# Mutating a nanobody against a cupin-family mannose-6-phosphate isomerase

The surface covered by the binder was a patch of strands and adjoining loops on a cupin-superfamily mannose-6-phosphate isomerase from *Thiohalomonas denitrificans*. It offered aromatic and aliphatic side chains, exposed backbone and several charged groups. The binder was a 117-residue nanobody that reached this patch with all three complementarity-determining regions (CDRs).

Target sequence, possibly one domain of the protein: MRTYTIMPENGFHVLGKSDRSEAATMVLEAGETTGGADNRHSGSDQWLYVLQGSGEATVGDASVGLTPGMLLLIEAGETHQVSASPDGPLQTLNFYAPPAY

Starting nanobody: QVQLVESGGGLVQSGDSLRLSCTASGRTNSIVITGWYRQAPGKRRELVADIYSDGSTDYADSVKGRFTISRDNTKDTVYLQMNSLKPEDTAVYYCNAEDGMTEEDYWGKGTQVTVSS

Predicted starting complex, target first:
């Protein structure tokens, strides 16, 4: 059994992984956007849970506003971009199946 | 952005050792995988070794038992220890880093390793 205390820090930090899944925190500063159109998730689904803050996610051609408590599934191979609101940081907990990193 | 600078390449004889270094600078707080690739003339770029966020490693079959990847997080530096070098190891060696937030790959300019008989 392994346990992890969620301590969101700016940037992307892998908390831990098994052969089948991986957990990470991702904190975007106010107004920050995940860059890059190239999706490295070609083999992994990503579950993104909003811990705190607000922002926007674009998956393929669809967009959604992000608020605390939302859970977003980004399926393997889907293009995506996540942005924090200009008003404050966006803190997320992410799971990859299988591990991406 | 992240910048990667390789060092440690050179001309050596078969059977010698070299240690390559790759130092990252810039926004490094999202780097999740770092590794070494190589490209010989007329060949495709190939993976040599990766080191993952949990410290686990992966090696190409051709270098297993001879090459060792390691990381010093206090220096944002990844090393490739290359032992028992062969002429077939002659290539430009590139450092690669993957950012988990931007999902971009960053590449160094490469360092030449030449192994003579």
């Amino acid at each position: 059994m392994r346990t992890y205390t969620i301590m969101p820090e700016n940037g992307f930090h892998v908390l831990g992984k098994s052969d089948r899944s991986e957990a990470a925190t991702m904190v975007l500063e106010a107004g920050e956007t995940t860059g890059g159109a190239d999706n490295r998730h070609s083999g992994s689904d990503q579950w993104l849970y909003v811990l705190q803050g607000s922002g926007e996610a674009t998956v393929g051609d669809a967009s959604v506003g992000l608020t605390p408590g939302m859970l977003l599934l980004i399926e393997a191979g889907e293009t995506h971009q996540v942005s924090a609101s200009p008003d404050g940081p966006l803190q997320t907990l992410n799971f990859y199946a299988p591990p991406a990193y | 952005q992240v910048q990667l600078v390789e060092s440690g390449g050179g001309l050596v004889q078969s059977g010698d050792s070299l240690r390559l270094s790759c130092t990252a600078s810039g926004r490094t707080n999202s780097i999740v995988i770092t590794g070494w690739y190589r490209q010989a003339p007329g060949k495709r770029r190939e993976l040599v070794a990766d080191i993952y966020s949990d410290g686990s490693t992966d090696y190409a079959d051709s270098v297993k038992g001879r090459f060792t990847i390691s990381r010093d997080n206090t220096k944002d530096t990844v090393y490739l220890q290359m032992n028992s070098l062969k002429p077939e190891d002659t290539a430009v060696y590139y450092c690669n880093a993957e950012d988990g937030m931007t999902e971009e790959d960053y590449w160094g300019k490469g360092t030449q390793v030449t192994v003579s008989s």

All structures and binding effects described here were inferred by computation, and none was observed experimentally. Residues were numbered sequentially along each chain, without an antibody numbering scheme. Each round mutated the template, the best nanobody up to that point, and was judged against it.

## 1. S53Q

Compared with the starting template, S53Q in CDR2 was predicted to enhance affinity. Ser53 had rested against the target's Val14, whereas glutamine hydrogen-bonded to the backbone of the target's Phe12 and Val14. The longer side chain's reach to this backbone apparently outweighed the loss of a salt bridge between binder Asp54 and target Lys17. The mutation entered the template.

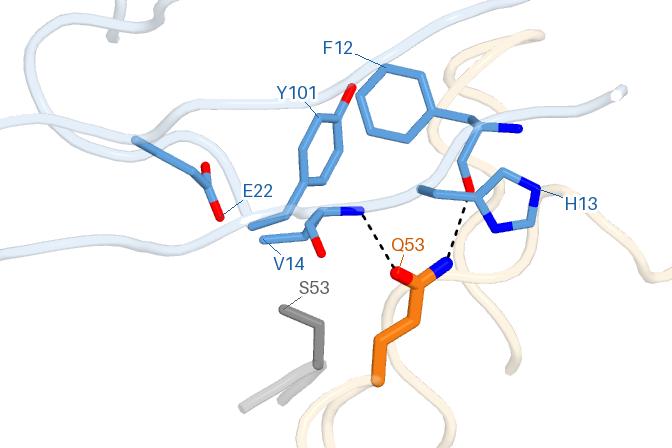
S53Q near target Phe12, His13, Val14 and Tyr101, with the old side chain gray, the new one orange and target residues blue. Dashes in these pictures mark polar contacts in a single prediction; only those that persist from model to model count as bonds in the text.

## 2. V32I

The computed effect of V32I in CDR1 on binding was detrimental. Isoleucine kept valine's packing against target Phe12 and Tyr101 and also reached Val14, while binder Thr102 gained contact with target Gly35. These additions did not explain the decline, although the space may have suited the smaller residue. Valine stayed.

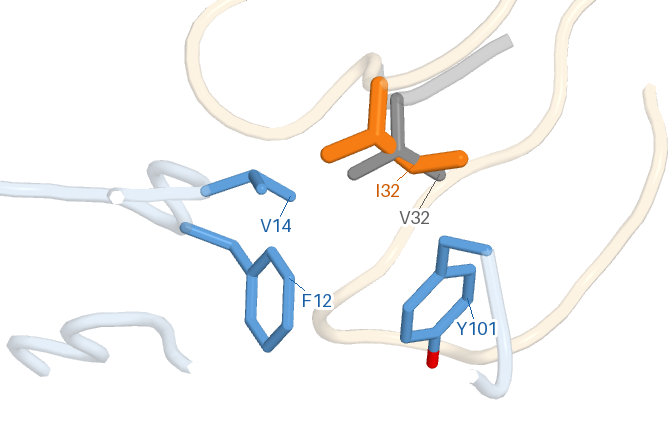
V32I beside target Phe12, Val14 and Tyr101.

## 3. E98F

With E98F in CDR3, binding was expected to decrease. Glu98 had no persistent contact in this template, and phenylalanine packed against target Tyr101. Binder Glu103 gained a hydrogen bond to that tyrosine but stopped packing against target His41, a rearrangement that may have cost more than the ring supplied. The mutation was discarded.

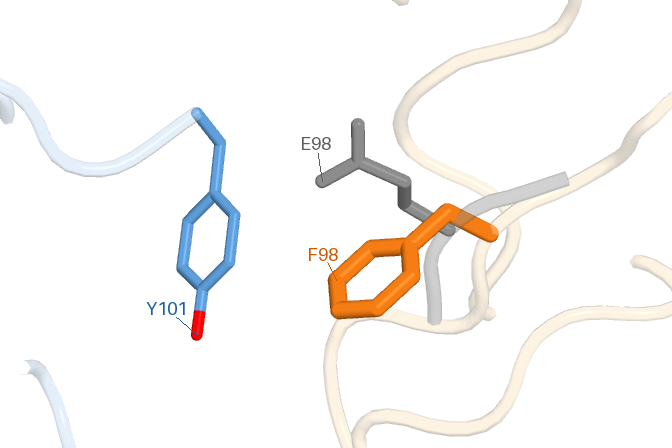
E98F beside target Tyr101.

## 4. G100F

Here G100F in CDR3 sharply lowered predicted binding. Gly100 had hydrogen-bonded through its backbone to target Tyr101, and the variant could not be placed reliably on the target. The loop may have needed glycine's small size or conformational freedom, and glycine was retained.

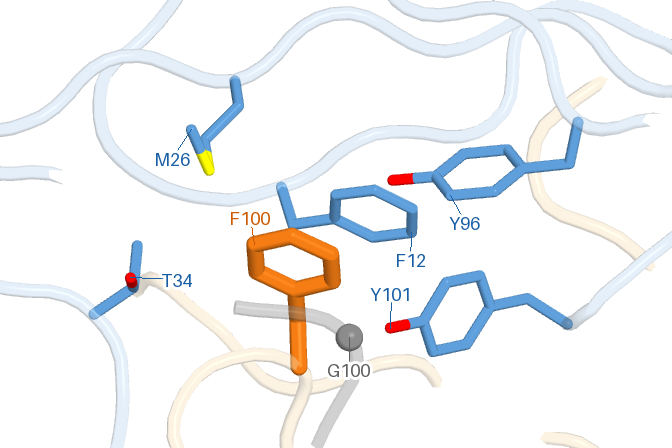
G100F among target Phe12, Met26, Thr34, Tyr96 and Tyr101.

## 5. I33T

Carrying I33T in CDR1, the modelled complex appeared less stable than the template. Ile33 had lain against target Tyr101, but the shorter, more polar threonine made no lasting contact. This suggested that nonpolar cover of the ring mattered, and Ile33 remained.

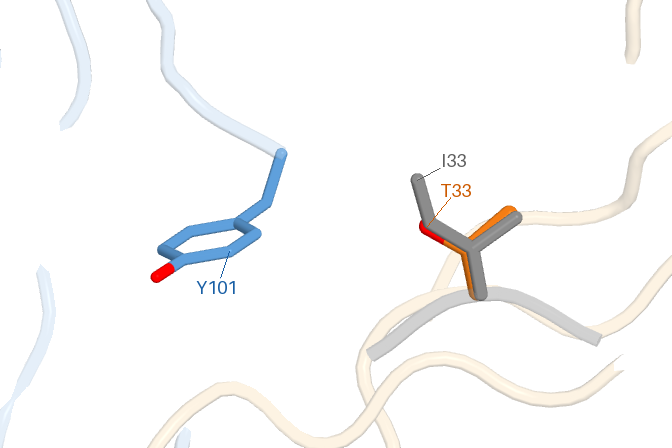
I33T beside target Tyr101.

## 6. Y52M

Next to the template, the CDR2 variant Y52M was predicted to bind about equally well. Tyr52 had packed against target Tyr101, while methionine only grazed target Lys17. The contact between the rings therefore seemed dispensable, but with no gain the template was unchanged.

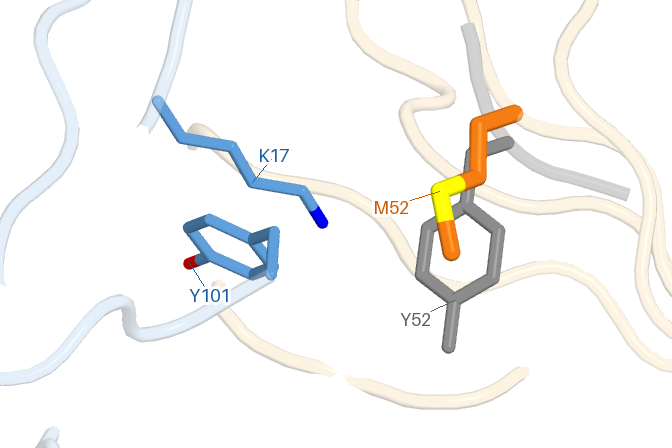
Y52M with target Lys17 and Tyr101.

## 7. G100E

G100E was predicted to reduce affinity greatly relative to the template. Where glycine had offered a backbone hydrogen bond to target Tyr101, glutamate left no dependable binding geometry. A flexible, charged side chain thus fared as poorly as an aromatic one, pointing to a need for glycine itself, which stayed.

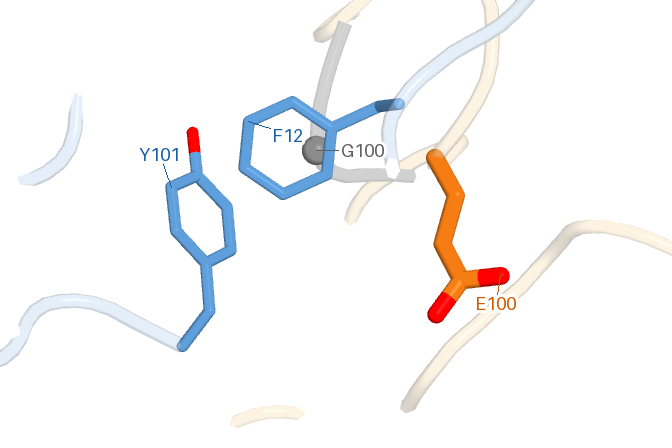
G100E near target Phe12 and Tyr101.

## 8. N29L

The effect of N29L in CDR1 was computed to be unfavorable. Asn29 had hydrogen-bonded to the backbone of target Asn10 and packed against Gly11. Leucine kept the backbone-to-backbone bond with target Phe12 but merely leaned on Asn10. Losing the polar amide was the likely cost, and asparagine was kept.

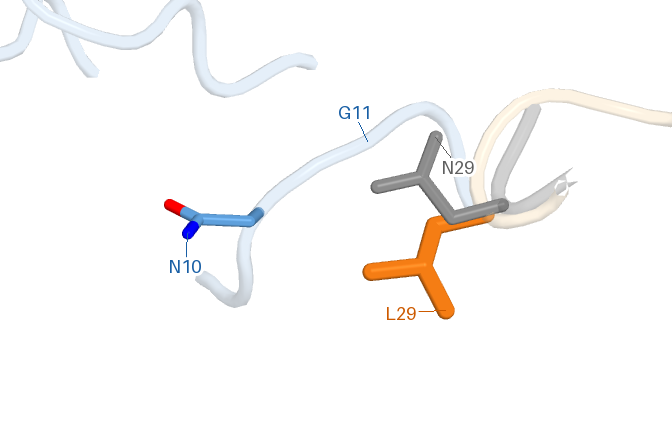
N29L beside target Asn10 and Gly11.

## 9. G100Y

Once G100Y was introduced, binding was expected to fall far below that of the template. In place of glycine's backbone bond, tyrosine packed against target Phe12, Met26 and Tyr101 and hydrogen-bonded to Gln46 and Tyr96. Other contacts shifted too: among the changes, binder Ser30 left target Phe12 and binder Met101 left target Gly11. The ring was probably accommodated only by disturbing the surrounding fit, and it was not adopted.

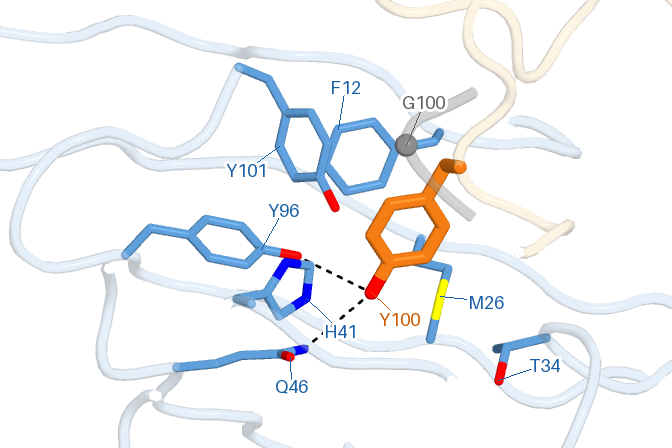
G100Y among target Phe12, Met26, Gln46, Tyr96 and Tyr101.

## 10. V32I, E98F and M101I

Together, V32I, E98F and M101I lowered predicted binding. In CDR3, Ile101 kept methionine's packing against target Gly11, Met26, Leu28 and Thr34, adding Phe12 and a backbone bond to Gly35. Binder Ile32 kept valine's contacts and Phe98 met target Tyr101, but binder Ser30 and Gly100 lost their hydrogen bonds. Since V32I and E98F had each been unfavorable alone, M101I could not be blamed. The set was discarded.

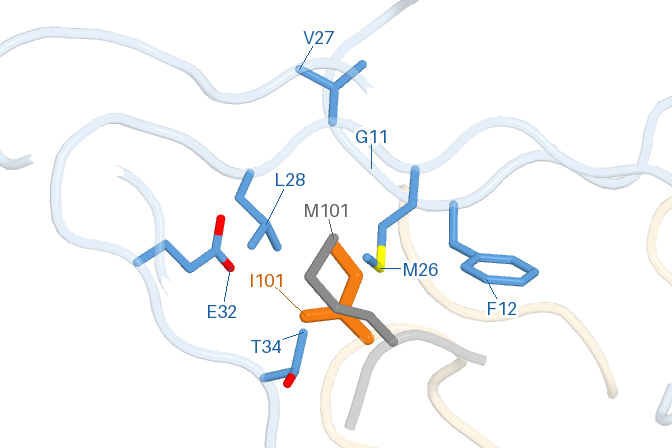
M101I among target Gly11, Phe12, Met26, Leu28 and Thr34.

## 11. V32I, D99S and M101I

Carrying V32I, D99S and M101I, the modelled complex appeared more stable than the template. Binder Ile32 and Ile101 touched the same residues as their predecessors, and neither aspartate nor serine at CDR3 position 99 held a steady contact. Binder Arg27 gained hydrogen bonds to target Asn10 and the Val27 backbone, plus packing against Glu29, while binder Ser30 and Tyr52 lost contacts. A subtle resettling of the loops was plausible, but no single mutation could be credited. All three entered the template.

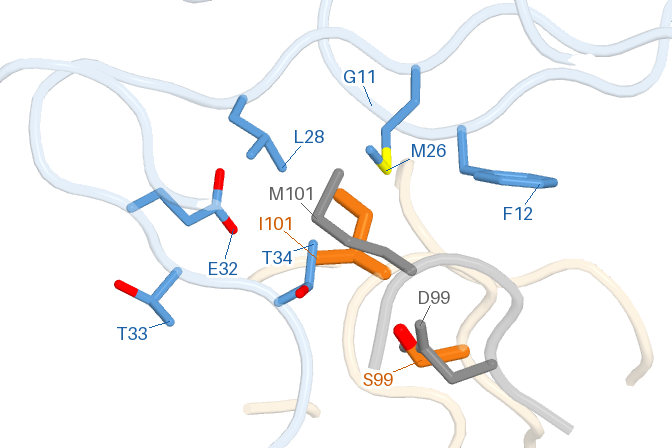
M101I and D99S near target Gly11, Met26, Leu28 and Thr34.

## 12. I32V

Next to the new template, the I32V variant was predicted to bind better. Both side chains packed against target Phe12 and Tyr101. Binder Tyr52 regained target Tyr101, although binder Arg27 lost a salt bridge to target Glu29 and binder Glu103 a hydrogen bond to target Tyr101. As in round 2, valine seemed the better fit, implying that the preceding gain had come from D99S, M101I or both. The reversion was carried forward.

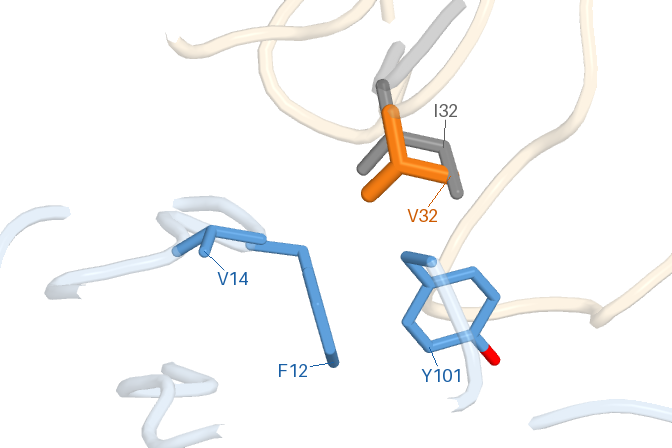
I32V beside target Phe12, Val14 and Tyr101.

## 13. N29R, Y52Q and I101V

N29R, Y52Q and I101V were jointly predicted to reduce affinity severely. They altered the binder's polar link to target Asn10, its ring contact with target Tyr101 and its packing around target Met26 and Leu28. No trustworthy complex emerged, so the damage could not be apportioned, and none was kept.

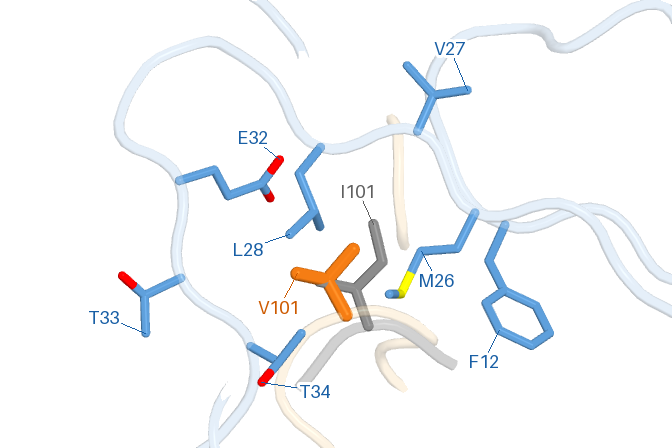
I101V, laid onto the template's pose, near target Phe12, Met26, Leu28 and Thr34.

## 14. V32T, Y52R and G100R

The computed effect of V32T, Y52R and G100R was strongly detrimental. In the template, binder Val32 and Tyr52 had packed against target Tyr101, and Gly100 had lightly brushed target Phe12, Met26 and Tyr101. The variant's position on the target was uncertain. Earlier rounds made the loss of glycine a likely cause, though it was not isolated here. The template stood.

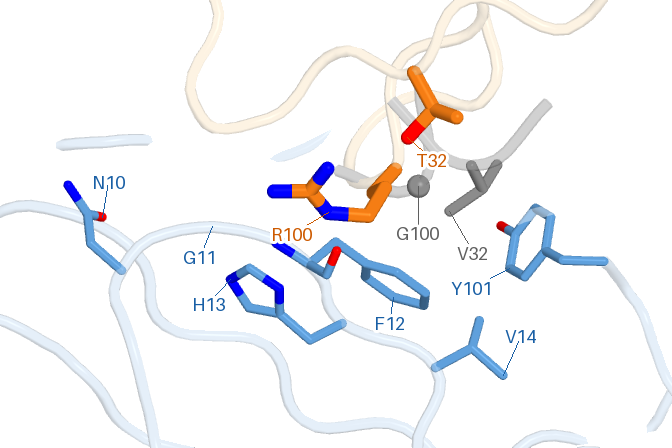
G100R and V32T, laid onto the template's pose, near target Phe12, Val14 and Tyr101.

## 15. T102I

With T102I in CDR3, binding was expected to decrease. Threonine had only skimmed target Thr34, Gly35 and Asn39, and isoleucine skimmed the latter two, while binder Ile101 gained a backbone bond to Gly35. The contacts gave no clear explanation, though a nonpolar group may have been ill suited to this polar loop. Threonine remained.

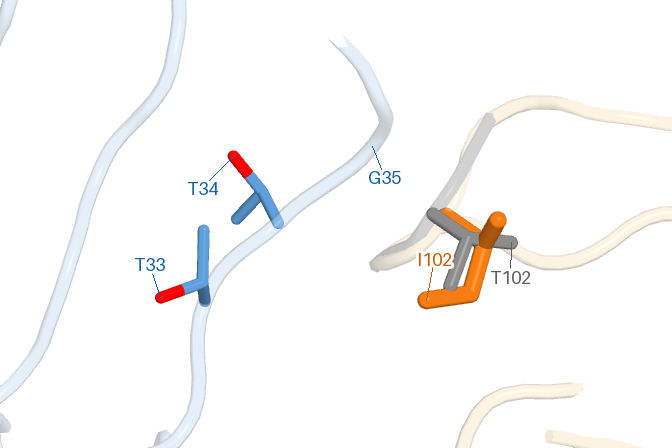
T102I beside target Thr33, Thr34 and Gly35.

## 16. Y52F

Here Y52F kept predicted binding roughly steady. Phenylalanine packed against target Tyr101 as tyrosine had, and binder Arg27 gained a salt bridge to target Glu29. The hydroxyl appeared unnecessary, in keeping with the tolerance of methionine, and the template was left as it was.

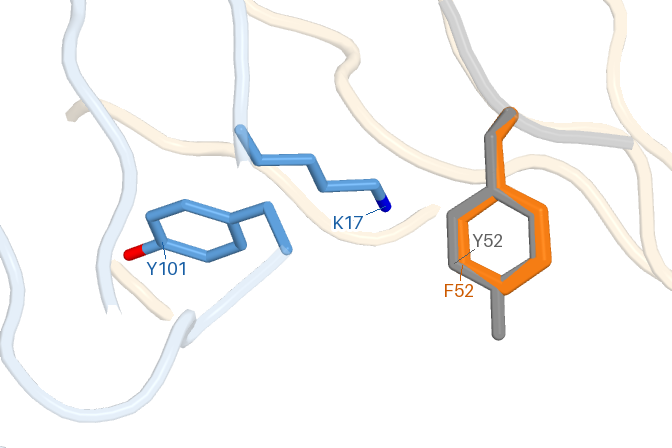
Y52F with target Lys17 and Tyr101.

## 17. R27Y

Carrying R27Y in CDR1, the modelled complex appeared less stable than the template. Arg27 had formed a salt bridge with target Glu32, packed against Glu29 and hydrogen-bonded to Asn10 and the Val27 backbone. Tyrosine engaged only Glu32, by packing and hydrogen bonding, and binder Glu103 lost its bond to target Asn39. This acidic patch probably favored a long, positive side chain, and arginine stayed.

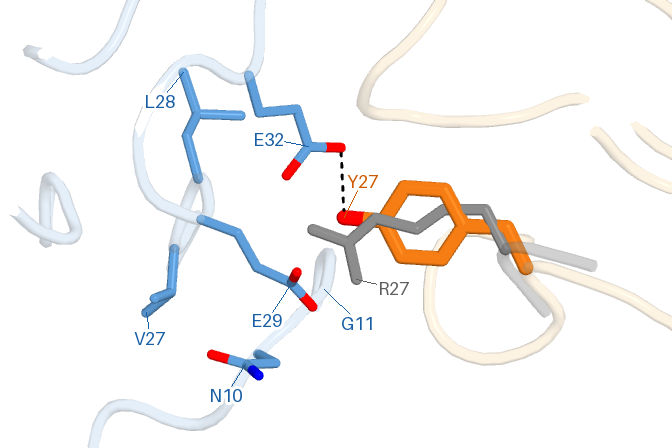
R27Y near target Asn10, Val27, Glu29 and Glu32.

## What the target favored

The best design was the template from round 12, carrying S53Q, D99S and M101I. It was predicted to bind far better than the starting nanobody, with a confidently modelled interface.

Final nanobody: QVQLVESGGGLVQSGDSLRLSCTASGRTNSIVITGWYRQAPGKRRELVADIYQDGSTDYADSVKGRFTISRDNTKDTVYLQMNSLKPEDTAVYYCNAESGITEEDYWGKGTQVTVSS

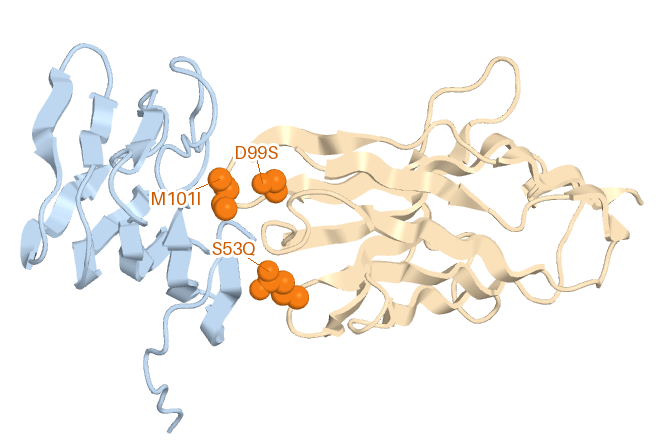
The final complex, with the target pale blue, the binder pale orange and side chains that differ from the start shown as orange spheres.

The predictions favored nonpolar packing combined with well-placed polar groups. Binder Val32 and Ile33 covered target Tyr101, with Val32 also meeting Phe12, while binder Ile101 lay against target Gly11, Met26, Leu28 and Thr34. Amides at binder positions 29 and 53 suited the exposed target backbone, and binder Arg27 suited target Glu29 and Glu32. Binder Glu103 hydrogen-bonded to target Asn39, His41 and His80, although it was never mutated. Ser99 and Ile101 were supported only as a pair, and position 52 tolerated tyrosine, phenylalanine or methionine.

Above all, the predictions argued against replacing binder Gly100. They also disfavored enlarging Val32, making Ile33 smaller and polar, removing the charge of Arg27, and placing hydrophobic residues at binder positions 29, 98 or 102, even where these added contacts.